# Shaping a Helical Minibinder Against a Pyruvatibacter Phasin Domain

The target is a phasin domain-containing protein from Pyruvatibacter, and the sequence used here may be a single domain of it.

Target sequence: MAAAKKTTTKKTTTRRRPSAKKAAPKSPIRTAAHTVIDTVEANVVDGFKAVRATVDAKDLQAALDIQRKYAETALKRTRQGAEKVSGIASKAVKEASEPLVKRVQDVRTRVETNVNEALGRAA

The site is a long, largely hydrophobic surface formed by several helices and a short connecting loop. The starting binder, a 73-residue minibinder, lays two helices along it.

Starting binder: SEVETIIELVSELVSFAKEFVEFQQDFISKIEKLASKGSSRKDLIELAETFEAEYEEKFAGKIGKIAKKVDED

Co-folded model of the target and the binder:
């Protein structure tokens, strides 16, 4: 009569730790949208900062260094954001249809192509 | 479905990033040209002012569009 248990880890117990920061982030769409907005906003804000730093640079080579560093940072940030959102899509598709999986991979490829063309891949 | 919406958000990010990076690379190329010619900082400031105006016009509206999508939650 010592039977093994079937399901023991199905218990979702509410803890004393309420995460009442703001609205509870629930939907993958909301998380994805926030990731996109954060990525674009950071790139745009940093772009203005880079232009201002370029104006204040002591010479043209310093200006170039500022812009190259910004471009590299912005491209890495964009890649990270796209990978994060693509990962959200992959997790949301438990029984992924092959067309949806292919579309996610296609978008990742487009991100890498755009980044590589723009920077020349560390030339 | 919701997965398709998320995929569209990724597509929008990629499209935006492509335009953004192309503008940035054009700016870098122009700075490189000024540097190779030994141009002055006055020329750099003029170039930067032109770039800043185009940058604001193209991207300020896109920030608003993205913020609006988040608000439609």
């Amino acid at each position: 009569m010592a039977a093994a248990k079937k399901t023991t880890t199905k218990k979702t117990t509410t803890r004393r730790r309420p995460s009442a920061k703001k609205a509870a982030p629930k939907s993958p769409i909301r998380t994805a949208a926030h990731t996109v907005i954060d990525t674009v906003e950071a790139n745009v804000v940093d772009g203005f900062k880079a232009v201002r730093a370029t104006v204040d640079a002591k010479d043209l080579q310093a200006a170039l260094d500022i812009q190259r560093k910004y471009a590299e940072t912005a491209l890495k940030r964009t890649r990270q954001g796209a990978e994060k959102v693509s990962g959200i899509a992959s997790k949301a598709v438990k029984e992924a249809s092959e067309p949806l999986v292919k579309r996610v991979q296609d978008v990742r490829t487009r991100v890498e192509t755009n980044v590589n063309e723009a920077l020349g891949r560390a030339a | 479905s919701e997965v398709e919406t998320i995929i569209e958000l990724v597509s929008e990010l990629v499209s935006f990033a492509k335009e953004f990076v192309e503008f940035q690379q054009d700016f870098i190329s122009k700075i490189e040209k000024l540097a190779s010619k030994g141009s002055s900082r006055k020329d750099l400031i003029e170039l930067a002012e032109t770039f800043e105006a185009e940058y604001e016009e193209k991207f300020a509206g896109k920030i608003g569009k993205i913020a609006k999508k988040v608000d439609e939650d």

The first binder helix runs from target Ile29 at one end of the site, past Val40 and Tyr70, to Leu60 at the other. The second returns past target Phe48 and Ile37. Every structure and binding outcome here is computed, and none is measured. Each variant is built on the current lead, the best design so far, and its swaps are carried forward only if it replaces that lead.

## 1. V10K

The swap modeled here is V10K, and it appears to leave binding unaffected. Binder Val10 rests against target Val85 and Val107. Lysine keeps Val85, reaches Ala82 and hydrogen-bonds to Ser86, but binder Ile7 and Val14 lose packing. These changes may cancel, and valine stays.

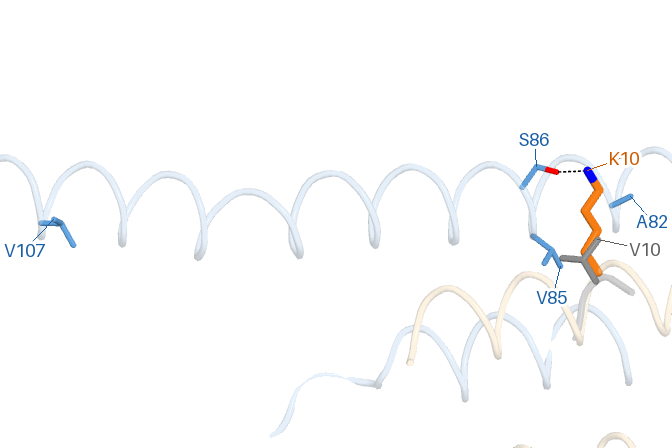
V10K beside target Ala82, Val85, Ser86 and Val107, with the old side chain gray, the new one orange and target residues blue. Each close-up shows one of several predicted models, with close polar atoms joined by dashes; a bond that most other predictions lack is treated as absent in the text.

## 2. R41M

The prediction for R41M is that binding is up. Binder Arg41 hydrogen-bonds to the backbone of target Ala57, whereas methionine lies against Ala57, Asp59 and Leu60. A flexible, nonpolar side chain seems to suit this loop better than a charged one. The variant becomes the current lead.

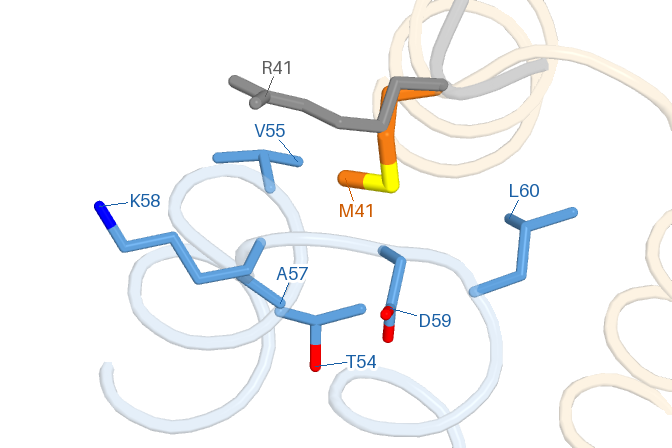
R41M beside target Ala57, Lys58, Asp59 and Leu60.

## 3. L13F+Y55W

Relative to the current lead, L13F+Y55W makes the predicted interaction stronger. Binder Phe13 occupies the same pocket as leucine, among target Val36, Thr39, Thr78, Gly81 and Ala82. Binder Trp55 gives up tyrosine's hydrogen bonds to target Asn43 and Tyr70 but stays against Val44, Gly47 and Phe48. Larger rings may fill these spaces more completely, although neither swap is tested alone. Both are kept.

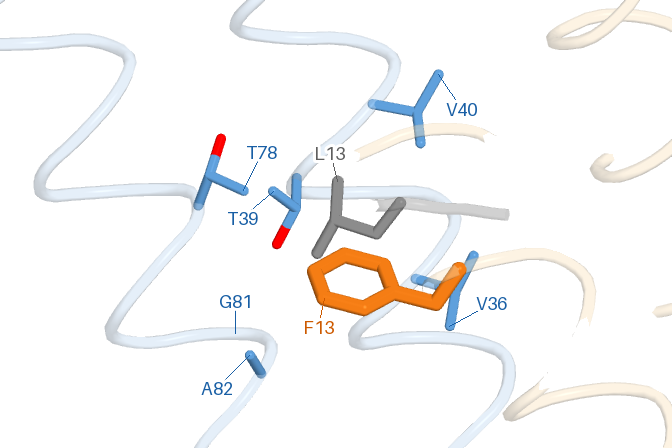
L13F among target Val36, Thr39, Thr78, Gly81 and Ala82.

## 4. I6W+F16I+I28Y+M41V

In silico, I6W+F16I+I28Y+M41V should lower affinity sharply. In the current lead, these positions touch target Ile29, Val40, Gln67 and Leu60 respectively, spanning the site. The variant cannot be placed reliably on the target, so no contacts identify the responsible swap. It is discarded.

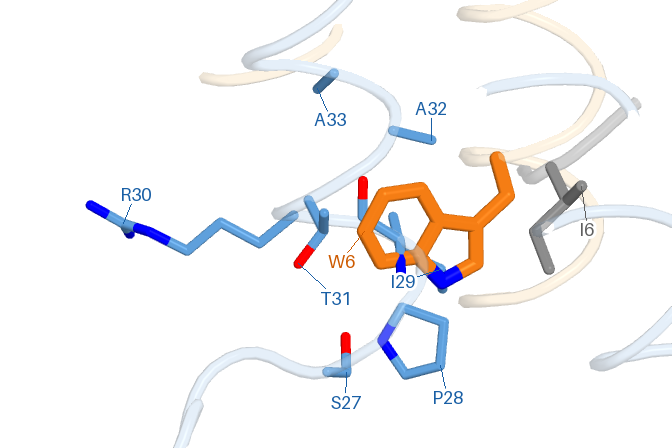
I6W, overlaid on the earlier design's pose, near target Pro28, Ile29 and Ala32.

## 5. F13Y+F20I+F59W+I63H

Introduced into the current lead, F13Y+F20I+F59W+I63H impairs predicted binding. Binder Tyr13 adds hydrogen bonds to the target backbone, and Trp59 settles against target Val44. However, binder Ile20 loses most of phenylalanine's packing with target Asn43, Tyr70, Ala74 and Leu75, and binder His63 leaves target Val40 and Val44. The lost hydrophobic contact plausibly outweighs the gains, and nothing is kept.

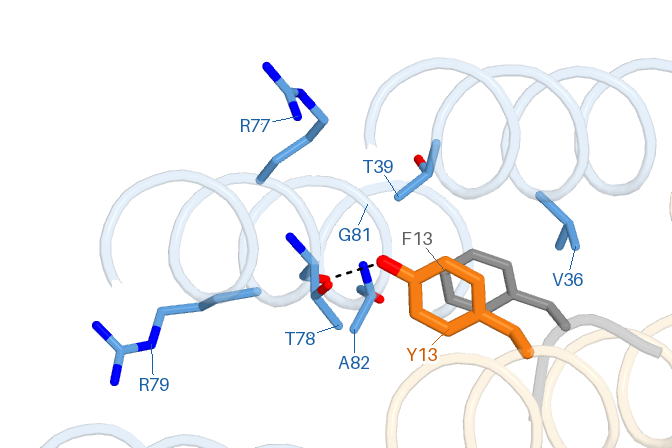
F13Y among target Val36, Thr39, Thr78 and Ala82.

## 6. A35S

When A35S is modeled, binding appears unchanged. Binder Ala35 only grazes target Leu60. Serine sits more closely against it, but a hydroxyl probably offers little to a nonpolar neighbor. Alanine stays.

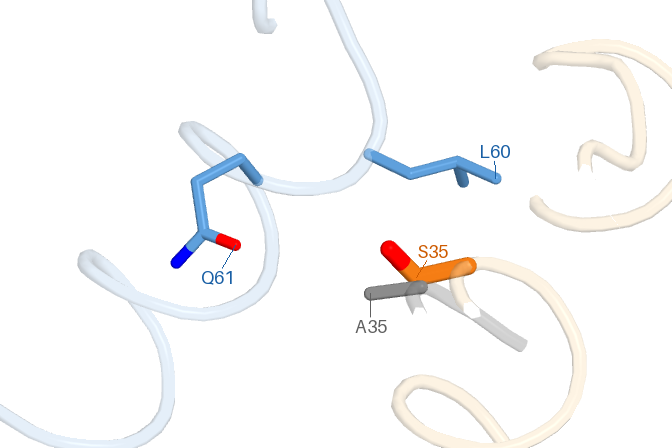
A35S beside target Leu60 and Gln61.

## 7. E2F+A17Q+L34Y

The computed call for E2F+A17Q+L34Y is that binding is far down. Beforehand, binder Glu2 lies against target Ile29, while binder Ala17 and Leu34 brush target Thr78 and Leu60. All three replacements are larger, so crowding is possible, but no trustworthy bound structure emerges to show it. The current lead stands.

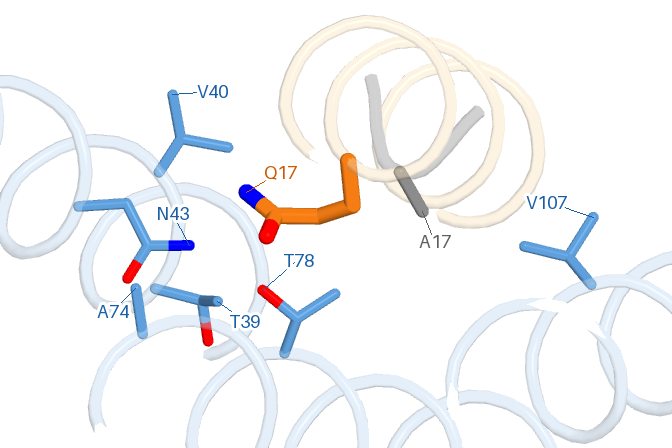
A17Q, overlaid on the earlier design's pose, near target Val40, Asn43 and Thr78.

## 8. L9R+F20Y

Compared with the current lead, L9R+F20Y makes the modeled interaction weaker. Binder Leu9 covers target Ala32 and Ala33, whereas arginine merely skims Val36. Binder Tyr20 gains a hydrogen bond to target Tyr70 but loses Leu75. Placing a charge at a nonpolar patch is a likely cost, though the two effects cannot be separated. Neither swap is kept.

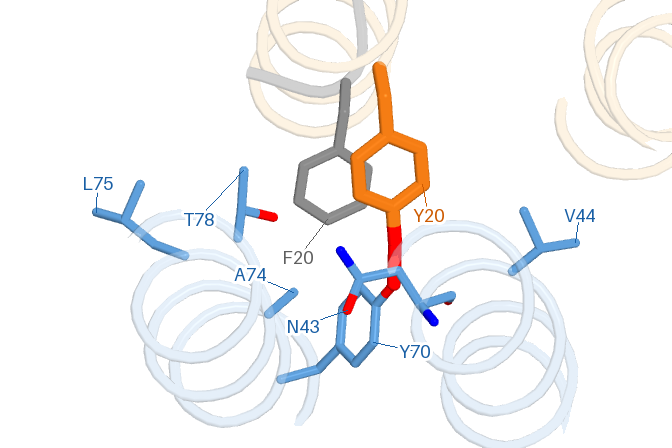
F20Y among target Asn43, Tyr70, Ala74 and Leu75.

## 9. E2Q+E56Q

In silico, E2Q+E56Q should not alter affinity. The glutamines meet target Ile29 and Phe48, just as the glutamates do, suggesting that these contacts depend little on charge. The current lead is retained.

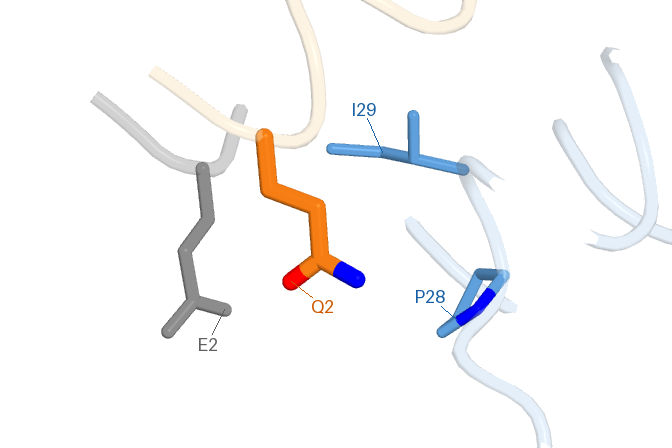
E2Q beside target Pro28 and Ile29.

## 10. T5I+S15D+D73Q

Swapped into the current lead, T5I+S15D+D73Q boosts predicted binding. Binder Ile5 keeps threonine's contact with target Ile29, and binder Gln73 now just reaches the same residue. Position 15 makes no lasting target contact in either form. Better coverage of Ile29 may help, but the contacts explain little of the gain. All three swaps carry forward.

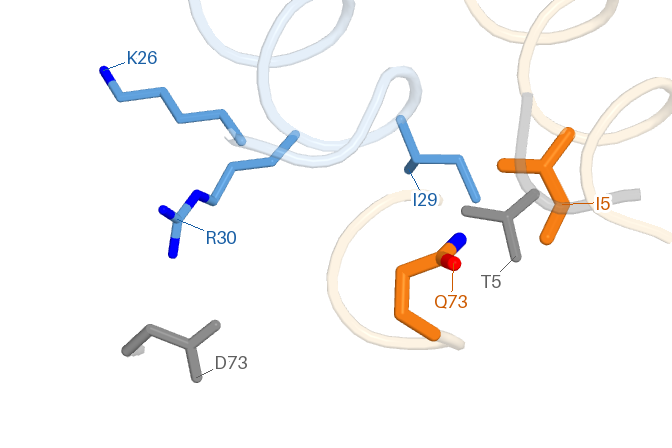
T5I and D73Q near target Lys26, Ile29 and Arg30.

## 11. V10A+V21M

The model in this case carries V10A+V21M, which appears to leave binding unaffected. Shortening binder Val10 loosens its contact with target Val85 and Val107, while methionine at position 21 trades target Asn114 for Leu75. A loss and a gain may offset each other. Neither swap is adopted here.

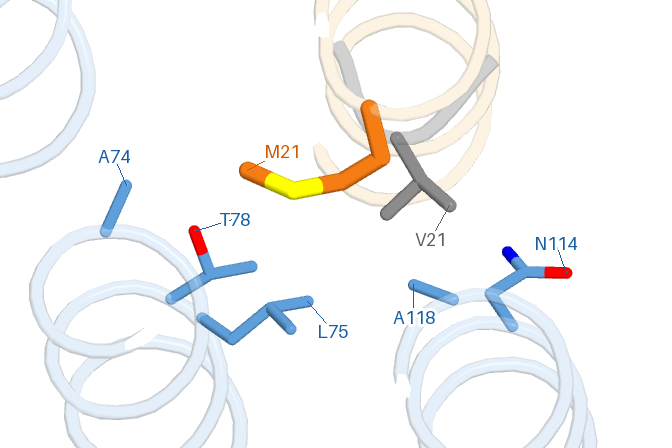
V21M near target Ala74, Leu75 and Asn114.

## 12. V21M+Q24R+I63Y+V70A

For V21M+Q24R+I63Y+V70A, predicted binding is up. Binder Arg24 retains glutamine's hydrogen bond to target Gln67 and, with its longer reach, adds one to the Gly47 backbone. Binder Tyr63 spreads across target Val40, Glu41 and Val44, where isoleucine meets only Val40. Binder position 21 moves from target Asn114 to Ala74, and binder Ala70 adds target Ile37.

These gains seem to outweigh the packing that binder Phe20 loses around target Tyr70, though no single swap can be credited. The variant becomes the current lead.

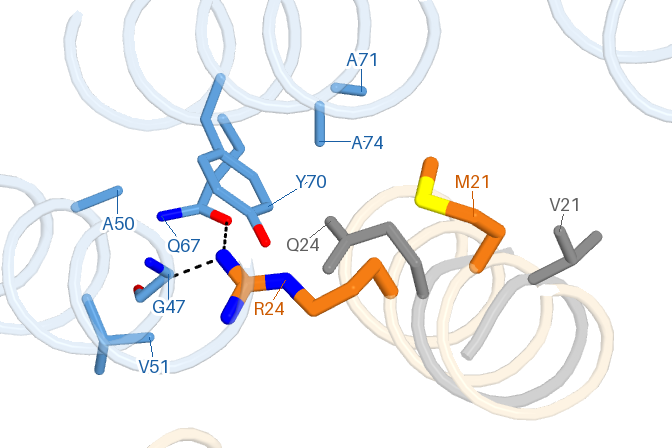
Q24R and V21M near target Gly47, Gln67, Tyr70 and Ala74.

## 13. A17L

Relative to the current lead, A17L makes the predicted interaction weaker. Binder Ala17 scarcely meets target Thr78, while leucine presses against both Thr78 and Val40. Farther away, binder Ile6 loses target Ile88 and binder Ile28 loses target Arg68. Extra bulk at the center may disturb the seating of the whole helix. Alanine stays.

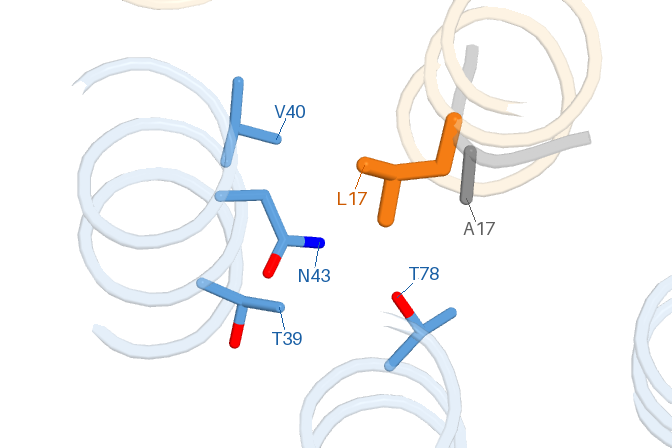
A17L among target Thr39, Val40, Asn43 and Thr78.

## 14. I7V+K18S+Q25M+I66L

In silico, I7V+K18S+Q25M+I66L should leave affinity about where it is. Binder Val7 exchanges target Val104 for Leu100, and binder Ser18 replaces packing against target Asn114 with a hydrogen bond. Binder Met25 reaches target Arg121 and Ala122, while binder Leu66 settles onto target Val36 and Val40. The contacts do not show why this added packing brings no benefit. The current lead stands.

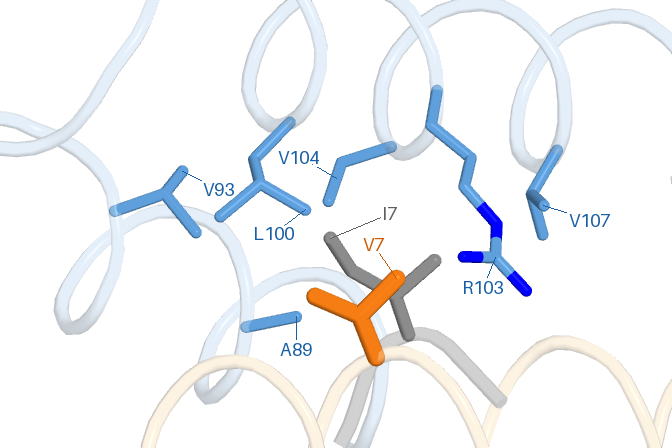
I7V near target Leu100, Arg103 and Val104.

## 15. S11V+E22Q+E32D

Placed in the current lead, S11V+E22Q+E32D severely impairs predicted binding. Valine cannot form the hydrogen bond that binder Ser11 makes to target Arg110. Binder Gln22 gains only a faint contact with target Arg121, and binder Asp32 preserves both the packing against target Leu64 and the salt bridge to Arg68. These modest changes do not account for so large a drop. The variant is discarded.

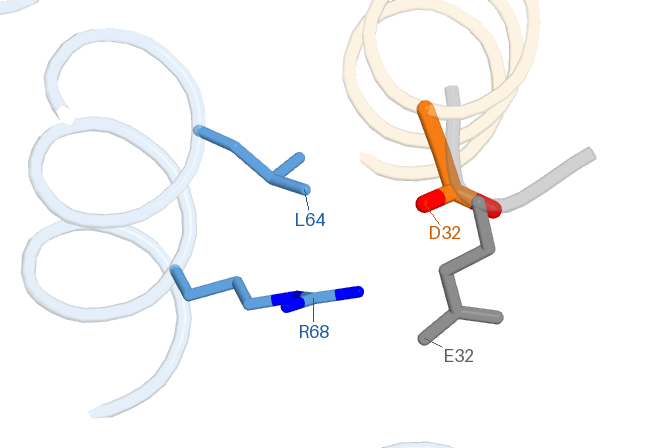
E32D beside target Leu64 and Arg68.

## 16. A35Y+I66Y

The pair modeled here is A35Y+I66Y, and it appears to impair binding greatly. Binder Tyr35 extends beyond target Leu60 to Leu64 and hydrogen-bonds to Gln61. At the opposite end, binder Tyr66 loses isoleucine's light contact with target Val36 and Ile37, and binder Ala67 and Ala70 also lose packing. Either ring might displace the binder, and neither is kept.

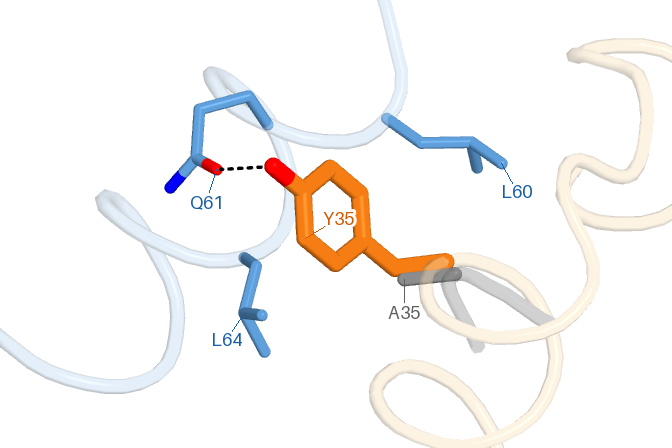
A35Y near target Leu60, Gln61 and Leu64, with the old binder overlaid on the new pose.

## 17. A35W+L44G

The prediction for A35W+L44G is that binding is steeply down. Binder Trp35 adds target Asp59 to its Leu60 contact, but glycine removes the packing of binder Leu44 against target Thr54 and Leu60. Glycine may leave a cavity and destabilize the helix, and the bulky tryptophan may also contribute. The current lead is unchanged.

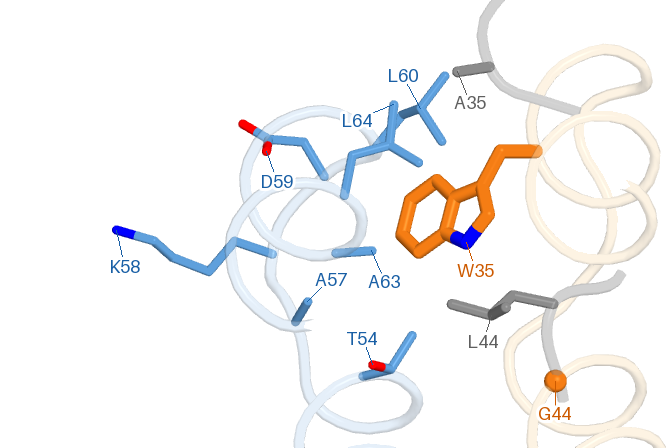
A35W and L44G near target Thr54, Asp59 and Leu60.

## 18. I5R+A67I

Against the current lead, I5R+A67I makes the computed interaction stronger. Binder Ala67 touches only target Ile37, whereas isoleucine also reaches Val40 and Glu41. Binder Arg5 retains little of isoleucine's contact with target Ile29. The contacts suggest a benefit from fuller packing at position 67, but neither swap is isolated. Both are kept.

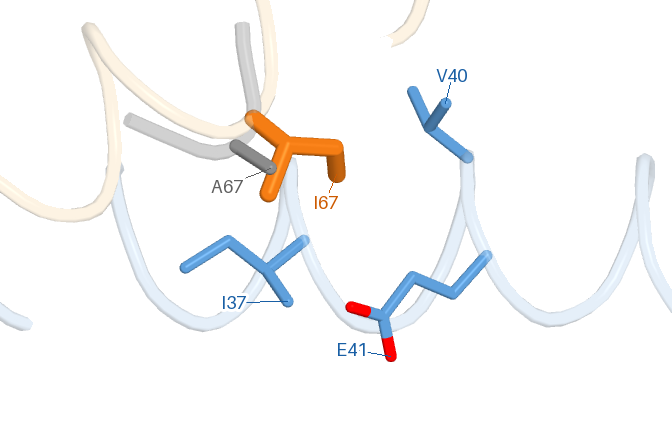
A67I beside target Ile37, Val40 and Glu41.

## The resulting design and the target's preferences

Variant 18 is the best design overall, with a confidently modeled interface and far better predicted binding than the start. It differs from the starting binder by T5R+L13F+S15D+V21M+Q24R+R41M+Y55W+I63Y+A67I+V70A+D73Q.

Final binder: SEVERIIELVSEFVDFAKEFMEFRQDFISKIEKLASKGSSMKDLIELAETFEAEWEEKFAGKYGKIIKKADEQ

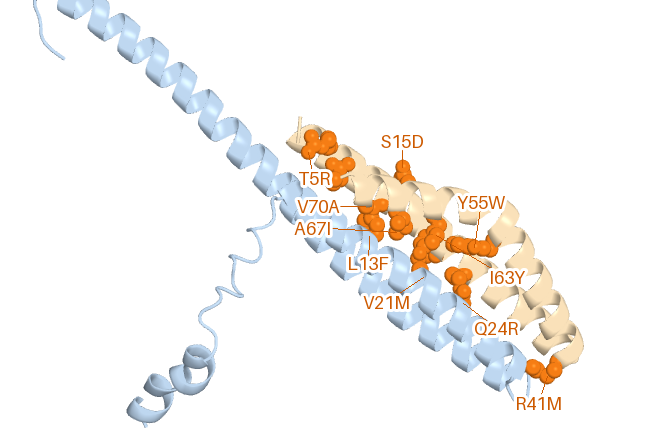
The final complex, with the target pale blue, the binder pale orange and side chains that differ from the start as orange spheres.

The predictions favor a continuous hydrophobic face across both binder helices. Aliphatic binder residues Ile6, Leu9 and Ile67 cover the target from Pro28 to Glu41. Aromatic residues at binder positions 13, 16, 20, 51, 55 and 63 line the middle, around target Val40, Val44 and Phe48. Binder Met41 and Leu44 cover the region around target Leu60, and Met41 is the only improvement demonstrated by a lone swap. Long polar side chains complement this face where partners are in reach, as binder Arg24 does with target Gly47 and Gln67, and binder Glu32 with target Arg68.

The predictions also favor small residues at binder position 17 and, less certainly, 35. Evidence from combined swaps argues against a charge at position 9, a large ring at 66, or the replacement of Ser11, Phe20 or Leu44. Position 10 and the charges at 2 and 56 appear more tolerant. Overall, added bulk is favored where it extends the packing without unseating the rest of the binder.